# Editing an antibody Fv against a bacterial GYD family protein

Target, a bacterial GYD family protein: MFRYLTLIQFTDQGARNVDNSLQRASDFGKSVSDAGGKLVSQVWTVGQYDGCVVFETPDEATGSALLVKLAKDGNVRTQTMRCYDNEEFADILKVVS

Starting Fv, numbered sequentially along each chain: VH: QVQLVQSGAEVKKPGASVKVSCKASGYTLDWVYFHWVRQAPGQGLEWMGRILIELDVTKYAPRLQDRVTMTRDTSTSTVYMELSSLRSEDTAVYYCAREDYDYDNHGFYWGQGTTVTVSS VL: DVVMTQSPLSLPVTLGQPASISCKSSQSLLFNGLITFLNWFQQRPGQSPRRLIYELSKRDSGVPDRFSGSGSGTDFTLKISRVEAEDVGVYYCMQSLHAVRTFGQGTRLEIK

In silico complex, binder last:
């Protein structure tokens, strides 16, 4: 599984429609699950960003499709990072040592 | 306007296979689920499985997973359900259904149904 | 699989009177403390099914407001405030939280 951390900012449209944000987050989580992925964590944040999701997908194309779906309606902008746990990162370190 | 048109009625013998088509009209496909649901005579609805069109990802009912295959042909906007090793208890009306699942679009649309009769 | 159990299986109702159909799931259908993935379908005689209610209580487009859904994470109710002749048919609950969707057995609504 490929794990991603996605930072979320509301657009002007998303802020005007903030009452729908809980529904939008739940719809995203369900879409991840239906695509064969897993929603690991979802939180709302205060500061520069408005939310953060951590999710996993069976392949990179699925992860990209879910992120396009999330951004497509113009309510959020996203920044996404590929994540590695301790075991995965240990394997990466083996390659460079 | 979403319309789902299914292929015509079929009569099959036990042990054969059947492939039912479902053509969606009027759309380029976004994030869309196609379900197959069957109904034996006088019985309730039985969910058979679904295909997530954009990713070609399928999930089948465990009772049927060894006999059912769902596929898509994006060039013709058509989804297919194939059921193999037919038995008399597979006699039913087979429905396709399209589910639009987006936070601002939650449509659910049904085809007209396809009667499949399995008899010796 | 999530087992969906409806009651009653047969529901004779007088025109103009309320009707209530129960559905119970073997597992909670509540997602993220917010959305309950419980649906209601109507099938009139000789027709394809039609979704009435999604996400517990949301009416589909074109569904009359005499239909309402309510419930908890495992116990659900479809209510018809005033039954009309066109409401004759079979009503099904369906859970859509789990990847394997499951229907209830159906409740046949008939006019007395």
């Amino acid at each position: 599984m490929f794990r991603y951390l996605t930072l979320i900012q509301f657009t002007d449209q998303g802020a005007r429609n903030v009452d729908n944000s809980l529904q939008r987050a739940s719809d995203f989580g369900k879409s991840v699950s239906d695509a064969g992925g897993k929603l690991v964590s979802q939180v709302w944040t205060v500061g520069q960003y408005d939310g953060c999701v951590v999710f996993e997908t069976p392949d990179e194309a699925t992860g990209s499709a879910l992120l396009v779906k999330l951004a497509k309606d113009g309510n959020v902008r996203t920044q996404t990072m590929r994540c590695y746990d301790n075991e995965e990162f240990a394997d990466i370190l083996k390659v460079v040592s | 306007q979403v319309q789902l048109v299914q292929s015509g009625a079929e009569v099959k013998k036990p042990g054969a296979s059947v492939k039912v088509s479902c053509k969606a009209s009027g759309y380029t496909l976004d994030w869309v689920y196609f379900h197959w649901v069957r109904q034996a005579p006088g019985q309730g609805l039985e969910w058979m499985g679904r295909i997530l069109i954009e990713l070609d990802v399928t999930k089948y009912a465990p009772r049927l997973q060894d006999r059912v295959t769902m596929t898509r042909d994006t060039s013709t906007s058509t989804v297919y359900m194939e059921l193999s090793s037919l038995r008399s208890e597979d006699t039913a009306v087979y429905y396709c259904a399209r589910e639009d699942y987006d936070y601002d679009n939650h449509g659910f649309y049904w085809g007209q149904g396809t009667t499949v009769t399995v008899s010796s | 699989d999530v087992v969906m159990t409806q009651s009653p299986l047969s529901l004779p109702v007088t025109l103009g009177q309320p009707a209530s159909i129960s559905c119970k799931s073997s597992q909670s259908l509540l997602f993220n403390g917010l959305i309950t993935f419980l649906n209601w379908f109507q099938q009139r005689p000789g027709q394809s099914p039609r979704r009435l209610i999604y996400e517990l209580s949301k009416r589909d487009s074109g569904v009359p407001d005499r239909f309402s859904g309510s419930g908890s994470g495992t116990d659900f109710t479809l209510k018809i405030s005033r039954v009309e002749a066109e409401d004759v048919g079979v009503y099904y609950c369906m859970q859509s939280l789990h990847a394997v969707r499951t229907f209830g057995q159906g409740t046949r609504l008939e006019i007395k």

All structures and binding outcomes here are computed predictions, not laboratory measurements.

## VH Asp102Tyr and Tyr103Gln

In CDR-H3, Asp102 forms a salt bridge with target Lys69. Tyr103 lies against target Arg24, Asp27 and Asp73 and hydrogen-bonds to Asn75.

With both edits, the Fv is predicted to bind less tightly, so the parent sequence stays. No reliable bound structure emerges. Losing the charge pair or the ring could be responsible.

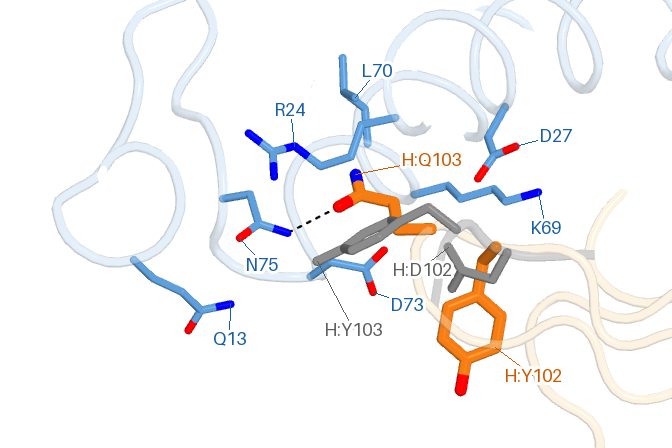
VH Asp102Tyr and Tyr103Gln near target Arg24, Lys69 and Asp73, with old side chains gray, new ones orange and target residues blue. Dashes in these pictures mark polar contacts in a single prediction; some don't hold up in repeat predictions, and the text doesn't count them.

## VL Phe37Gln

Phe37 in CDR-L1 rests against target Lys30. Predicted binding holds steady with glutamine, and the edit is not kept. Glutamine also reaches Lys30, suggesting that this contact needs no aromatic ring.

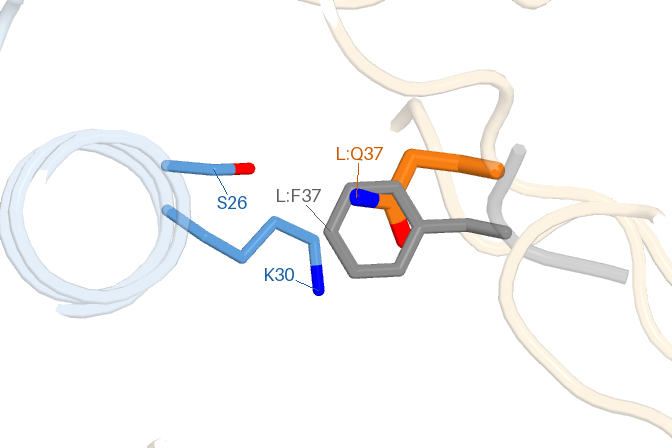
VL Phe37Gln beside target Ser26 and Lys30.

## VH Leu52Tyr and VL Phe31Ser

Leu52 in CDR-H2 touches target Ala35, while Phe31 in CDR-L1 covers target Ser26 and Gly29. The pair hurts predicted binding and is dropped. The modelled complex is too uncertain to show whether added bulk or lost packing is responsible.

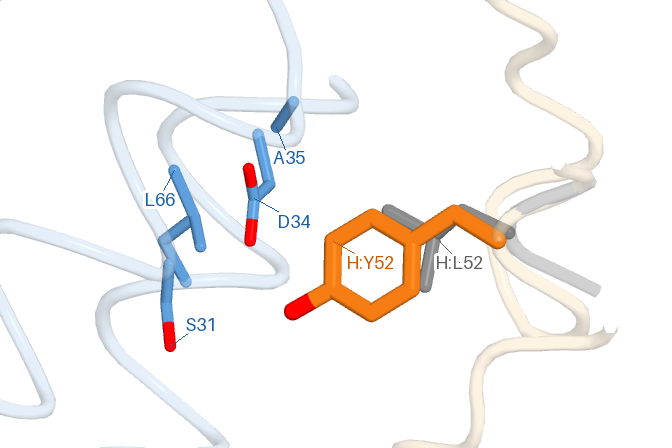
VH Leu52Tyr near target Asp34, Ala35 and Leu66.

## VH Leu55Thr and VL Glu55Tyr

Leu55 in CDR-H2 contacts target Thr62. Glu55 in CDR-L2 hydrogen-bonds to target Gln23 but sits near the like charge of Asp27.

Relative to the parent sequence, the variant weakens the computed association and is discarded. Its placement is uncertain, but any relief of repulsion seems insufficient to offset the costs.

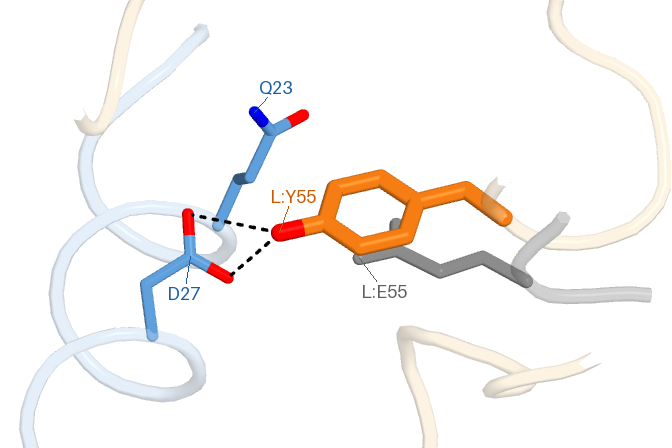
VL Glu55Tyr beside target Gln23 and Asp27.

## VH Tyr103His

This edit replaces the CDR-H3 ring lying against target Arg24, Asp27 and Asp73. The Fv is predicted to bind about as tightly, and tyrosine stays. Histidine keeps the Arg24 and Asp73 packing, and its new hydrogen bond to Asp73 may offset lost contacts with Asp27 and Asn75.

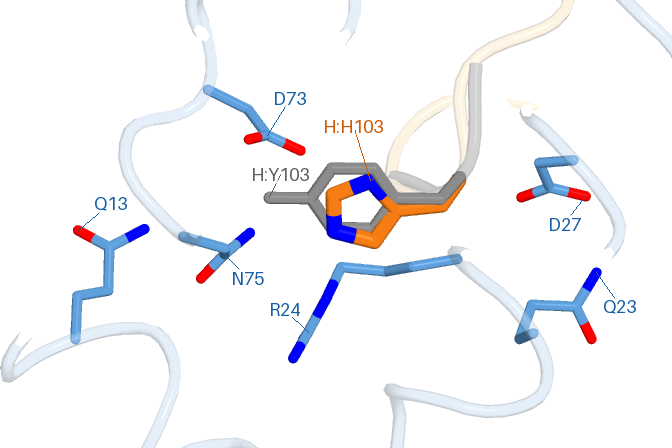
VH Tyr103His among target Arg24, Asp27, Asp73 and Asn75.

## VH Tyr33Pro and Tyr101Trp

Tyr33 in CDR-H1 hydrogen-bonds to target Asp34. Tyr101 in CDR-H3 hydrogen-bonds to target Asp27 and leans on Lys30.

Predicted binding deteriorates, and neither edit is kept. No dependable structure results. Proline removes a hydrogen-bond donor and tryptophan adds bulk, so either could be costly.

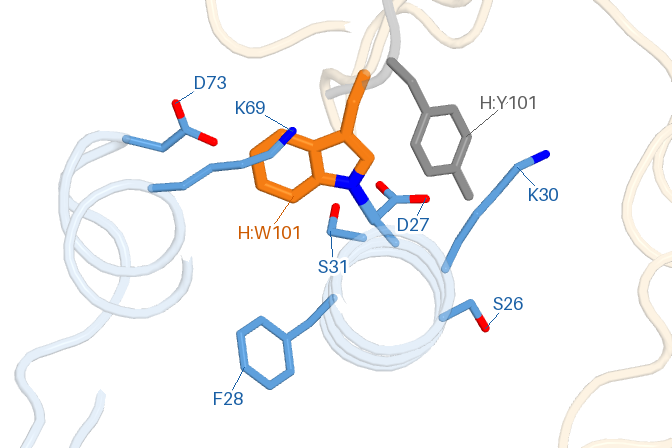
VH Tyr101Trp near target Asp27, Lys30 and Lys69.

## VH Asp30Ser and VL Phe37Asn

Asp30 in CDR-H1 makes a salt bridge with target Lys72, and VL Phe37 meets target Lys30. Together the edits hurt computed binding and are rejected. The shorter, neutral side chains may lose both contacts, though the structure is too uncertain to tell.

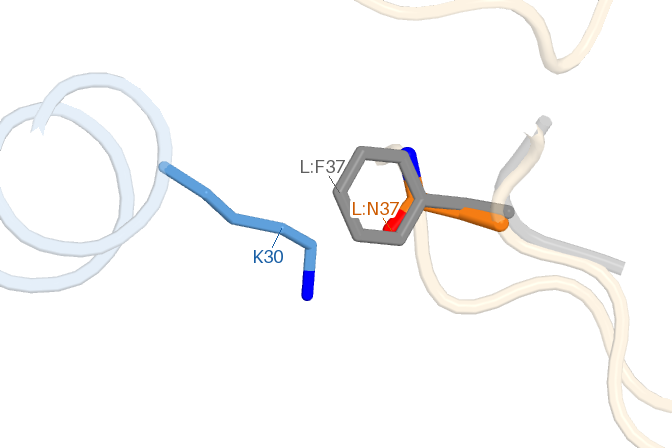
VL Phe37Asn beside target Lys30.

## VH Val57Leu and VL Leu97Asp

Val57 in CDR-H2 grazes target Asp34, and Leu97 in CDR-L3 only just reaches target Lys30. The modelled association is essentially unaltered, so the parent sequence stands.

VH Leu57 now touches target Ala35, and the VL Asp97 backbone hydrogen-bonds to target Lys30. Lost CDR-L1 contacts with target Leu22 and Ser26 may cancel these gains.

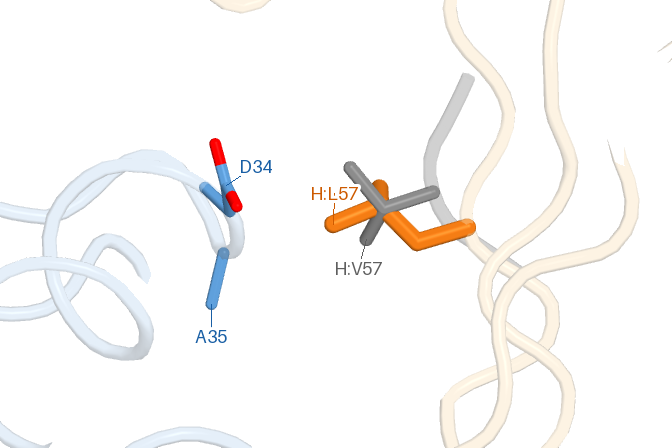
VH Val57Leu beside target Asp34 and Ala35.

## VL Phe37Tyr and Leu97Ala

Both old residues meet target Lys30, although Leu97 does so only marginally. With these edits, the Fv is predicted to bind far more tightly, and the variant becomes the parent sequence.

VL Tyr37 keeps the packing and adds hydrogen bonds to the side chains and backbone of target Ser26 and Asp27. Elsewhere, CDR-L1 gains contacts with target Ala25, Ser33 and Leu39, while VL Ala97 remains peripheral. The hydroxyl plausibly anchors the loop to this polar stretch of helix, but this variant cannot separate the two edits.

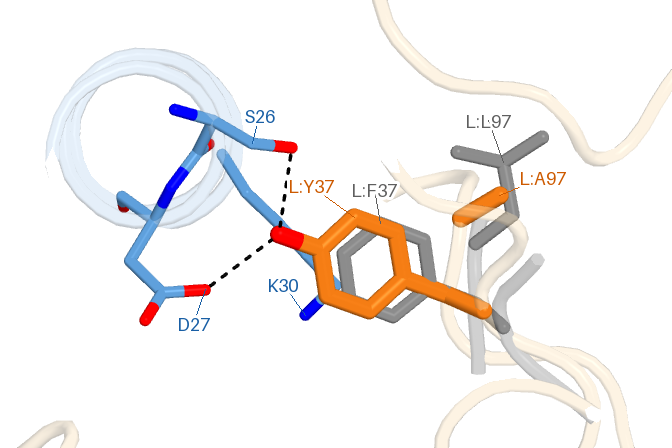
VL Phe37Tyr and Leu97Ala near target Ser26, Asp27 and Lys30.

## VL Leu34Tyr

Leu34 in CDR-L1 nestles among target Leu22, Ala25, Ser26 and Trp44. Predicted binding deteriorates with tyrosine, so leucine stays.

The ring reaches only target Leu22 and Gln23, and VL Tyr37 loses its bond to the target Ser26 backbone. Tyrosine is probably too large for this mostly nonpolar patch and displaces the loop.

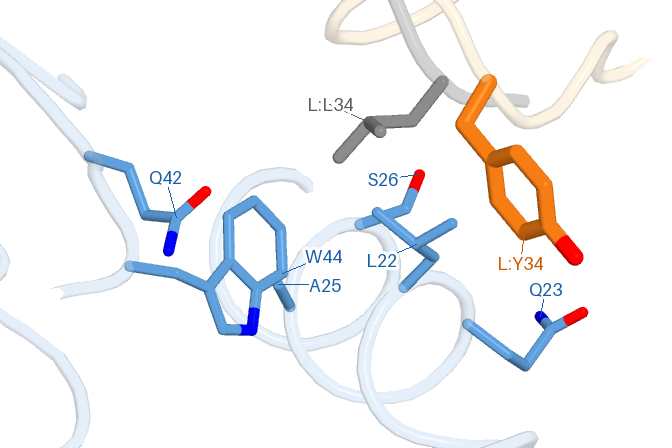
VL Leu34Tyr near target Leu22, Gln23, Ala25 and Trp44.

## VH Leu55Lys

Leu55 in CDR-H2 sits against target Thr62. The edit hurts predicted binding severely and is dropped. Lysine contacts target Ala61 instead, and VH Tyr33 loses its hydrogen bond to target Asp34. A long, charged side chain may suit this packing site poorly and unsettle its neighbours.

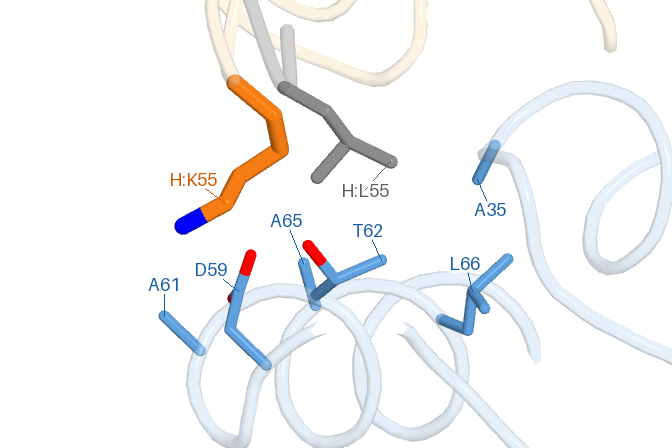
VH Leu55Lys near target Ala61 and Thr62.

## VH His106Lys

His106 in CDR-H3 makes no persistent contact with the target. Lysine strengthens the computed association and joins the parent sequence.

It forms a salt bridge with target Asp27, while VH Tyr101 gains a hydrogen bond to that residue's backbone. Lysine's longer reach and dependable positive charge probably explain the gain.

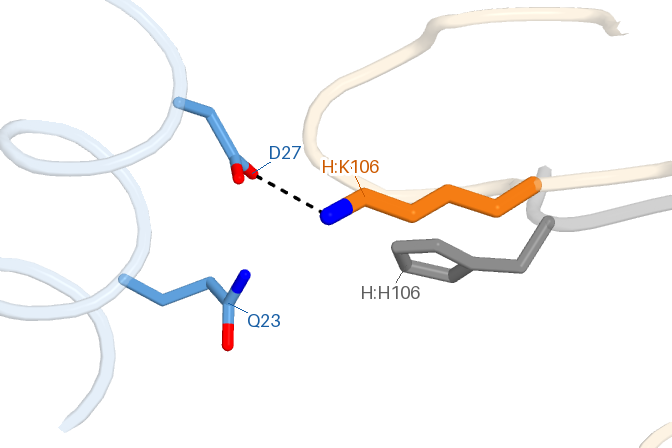
VH His106Lys beside target Gln23 and Asp27.

## VH Tyr101Ser and VL Tyr37Ala

VH Tyr101 now contacts target Asp27, Ser31 and Lys69, while VL Tyr37 engages target Ser26, Asp27 and Lys30. With both rings removed, the Fv is predicted to bind far less tightly, and the variant is discarded. Neither small replacement keeps a steady hold on the target, which likely explains the loss, although their shares are unknown.

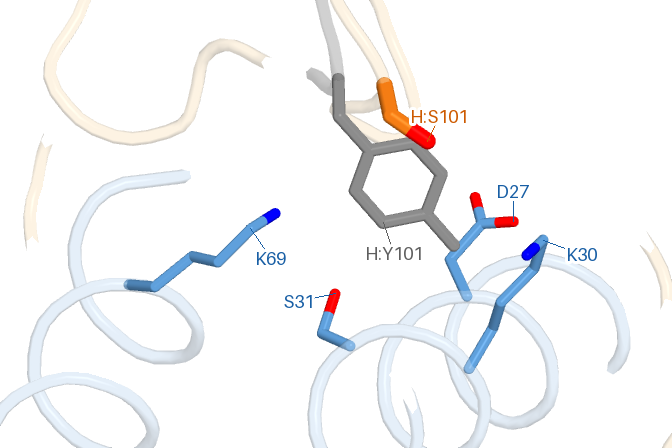
VH Tyr101Ser near target Asp27, Ser31 and Lys69.

## VH Tyr101Phe

This edit removes only the hydroxyl of Tyr101, whose side chain hydrogen-bonds to the target Asp27 backbone. Predicted binding improves, and phenylalanine is carried forward.

The ring lies against target Asp27 and Lys30, and the residue's backbone still bonds to target Lys69. The hydroxyl may cost more to strip of water than its bond repays, though the contacts alone do not explain the gain.

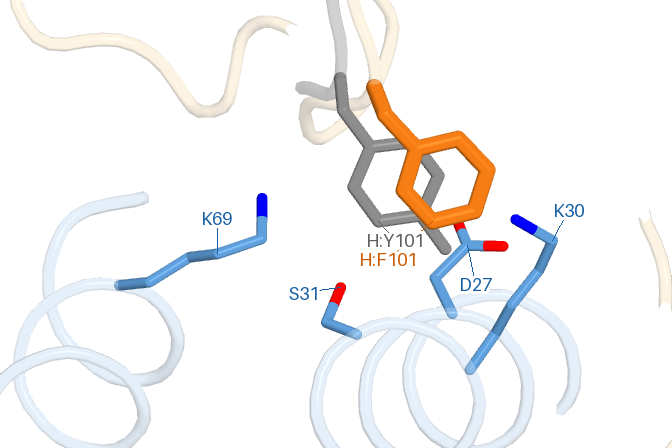
VH Tyr101Phe near target Asp27, Lys30 and Lys69.

## VH Leu52Ile

Leu52 in CDR-H2 touches target Ala35. The edit is neutral for predicted binding and is not adopted. Isoleucine reaches both target Asp34 and Ala35, but VH Arg50 loses its salt bridge to Asp34, perhaps an even trade.

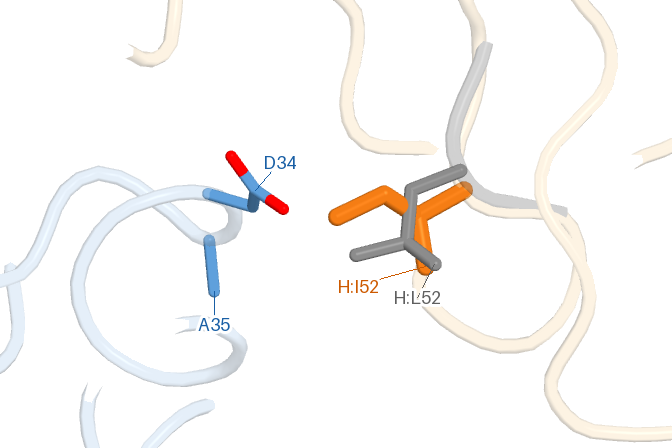
VH Leu52Ile beside target Asp34 and Ala35.

## VL Tyr37Phe

Tyr37 in CDR-L1 hydrogen-bonds to target Ser26 and Asp27 and rests on Lys30. Relative to the parent sequence, phenylalanine greatly weakens the computed association, so tyrosine stays.

The packing survives, but the hydrogen bonds disappear. Because VL Ala97 is unchanged, this variant isolates the hydroxyl and supports it as the main source of the earlier paired gain.

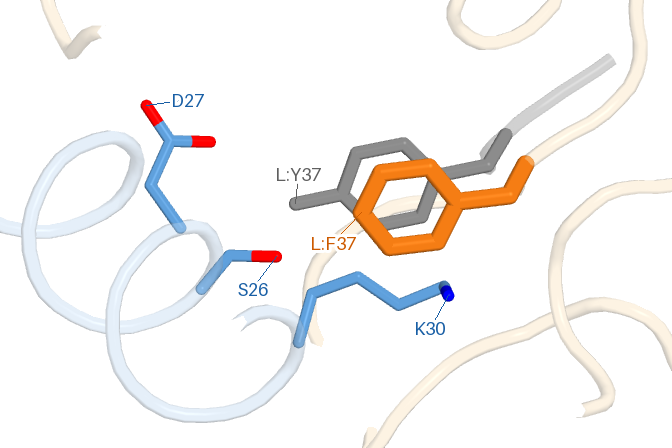
VL Tyr37Phe beside target Ser26, Asp27 and Lys30.

## VH Tyr101Phe and His106Lys with VL Phe37Tyr and Leu97Ala

The best design overall carries these four edits. It has a confidently modelled interface and is predicted to bind far better than the starting Fv.

Final Fv: VH: QVQLVQSGAEVKKPGASVKVSCKASGYTLDWVYFHWVRQAPGQGLEWMGRILIELDVTKYAPRLQDRVTMTRDTSTSTVYMELSSLRSEDTAVYYCAREDFDYDNKGFYWGQGTTVTVSS VL: DVVMTQSPLSLPVTLGQPASISCKSSQSLLFNGLITYLNWFQQRPGQSPRRLIYELSKRDSGVPDRFSGSGSGTDFTLKISRVEAEDVGVYYCMQSAHAVRTFGQGTRLEIK

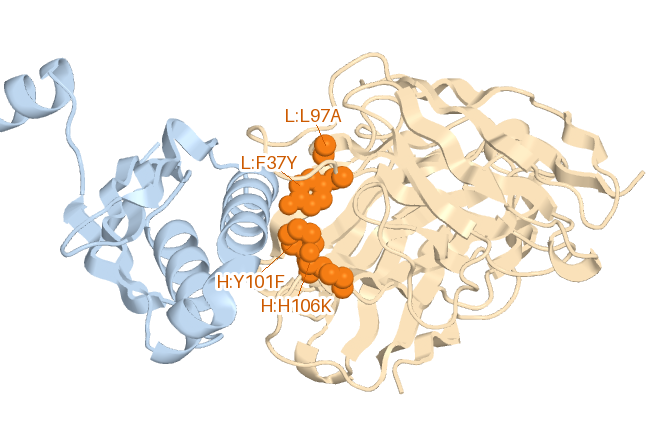
The final complex, with the target pale blue, the Fv pale orange and the edited side chains as orange spheres.

The predictions favor a binder that grips the target helix around Ser26, Asp27 and Lys30. They call for tyrosine at VL 37 for hydrogen bonding, lysine at VH 106 to pair with target Asp27, and phenylalanine at VH 101 for packing. The same hydroxyl is thus favored on one ring and disfavored on another.

Around this core, VL Leu34 and VH Trp31 supply nonpolar contacts. VH Tyr33, VH Arg50 and VL Arg101 engage target Asp34, and VH Asp102 pairs with target Lys69. Histidine is tolerated at VH 103, as is isoleucine at VH 52.

The predictions argue against a bulky tyrosine at VL 34, a charged lysine at VH 55, shrinking VH 101 and VL 37 together, or removing the hydroxyl from VL Tyr37.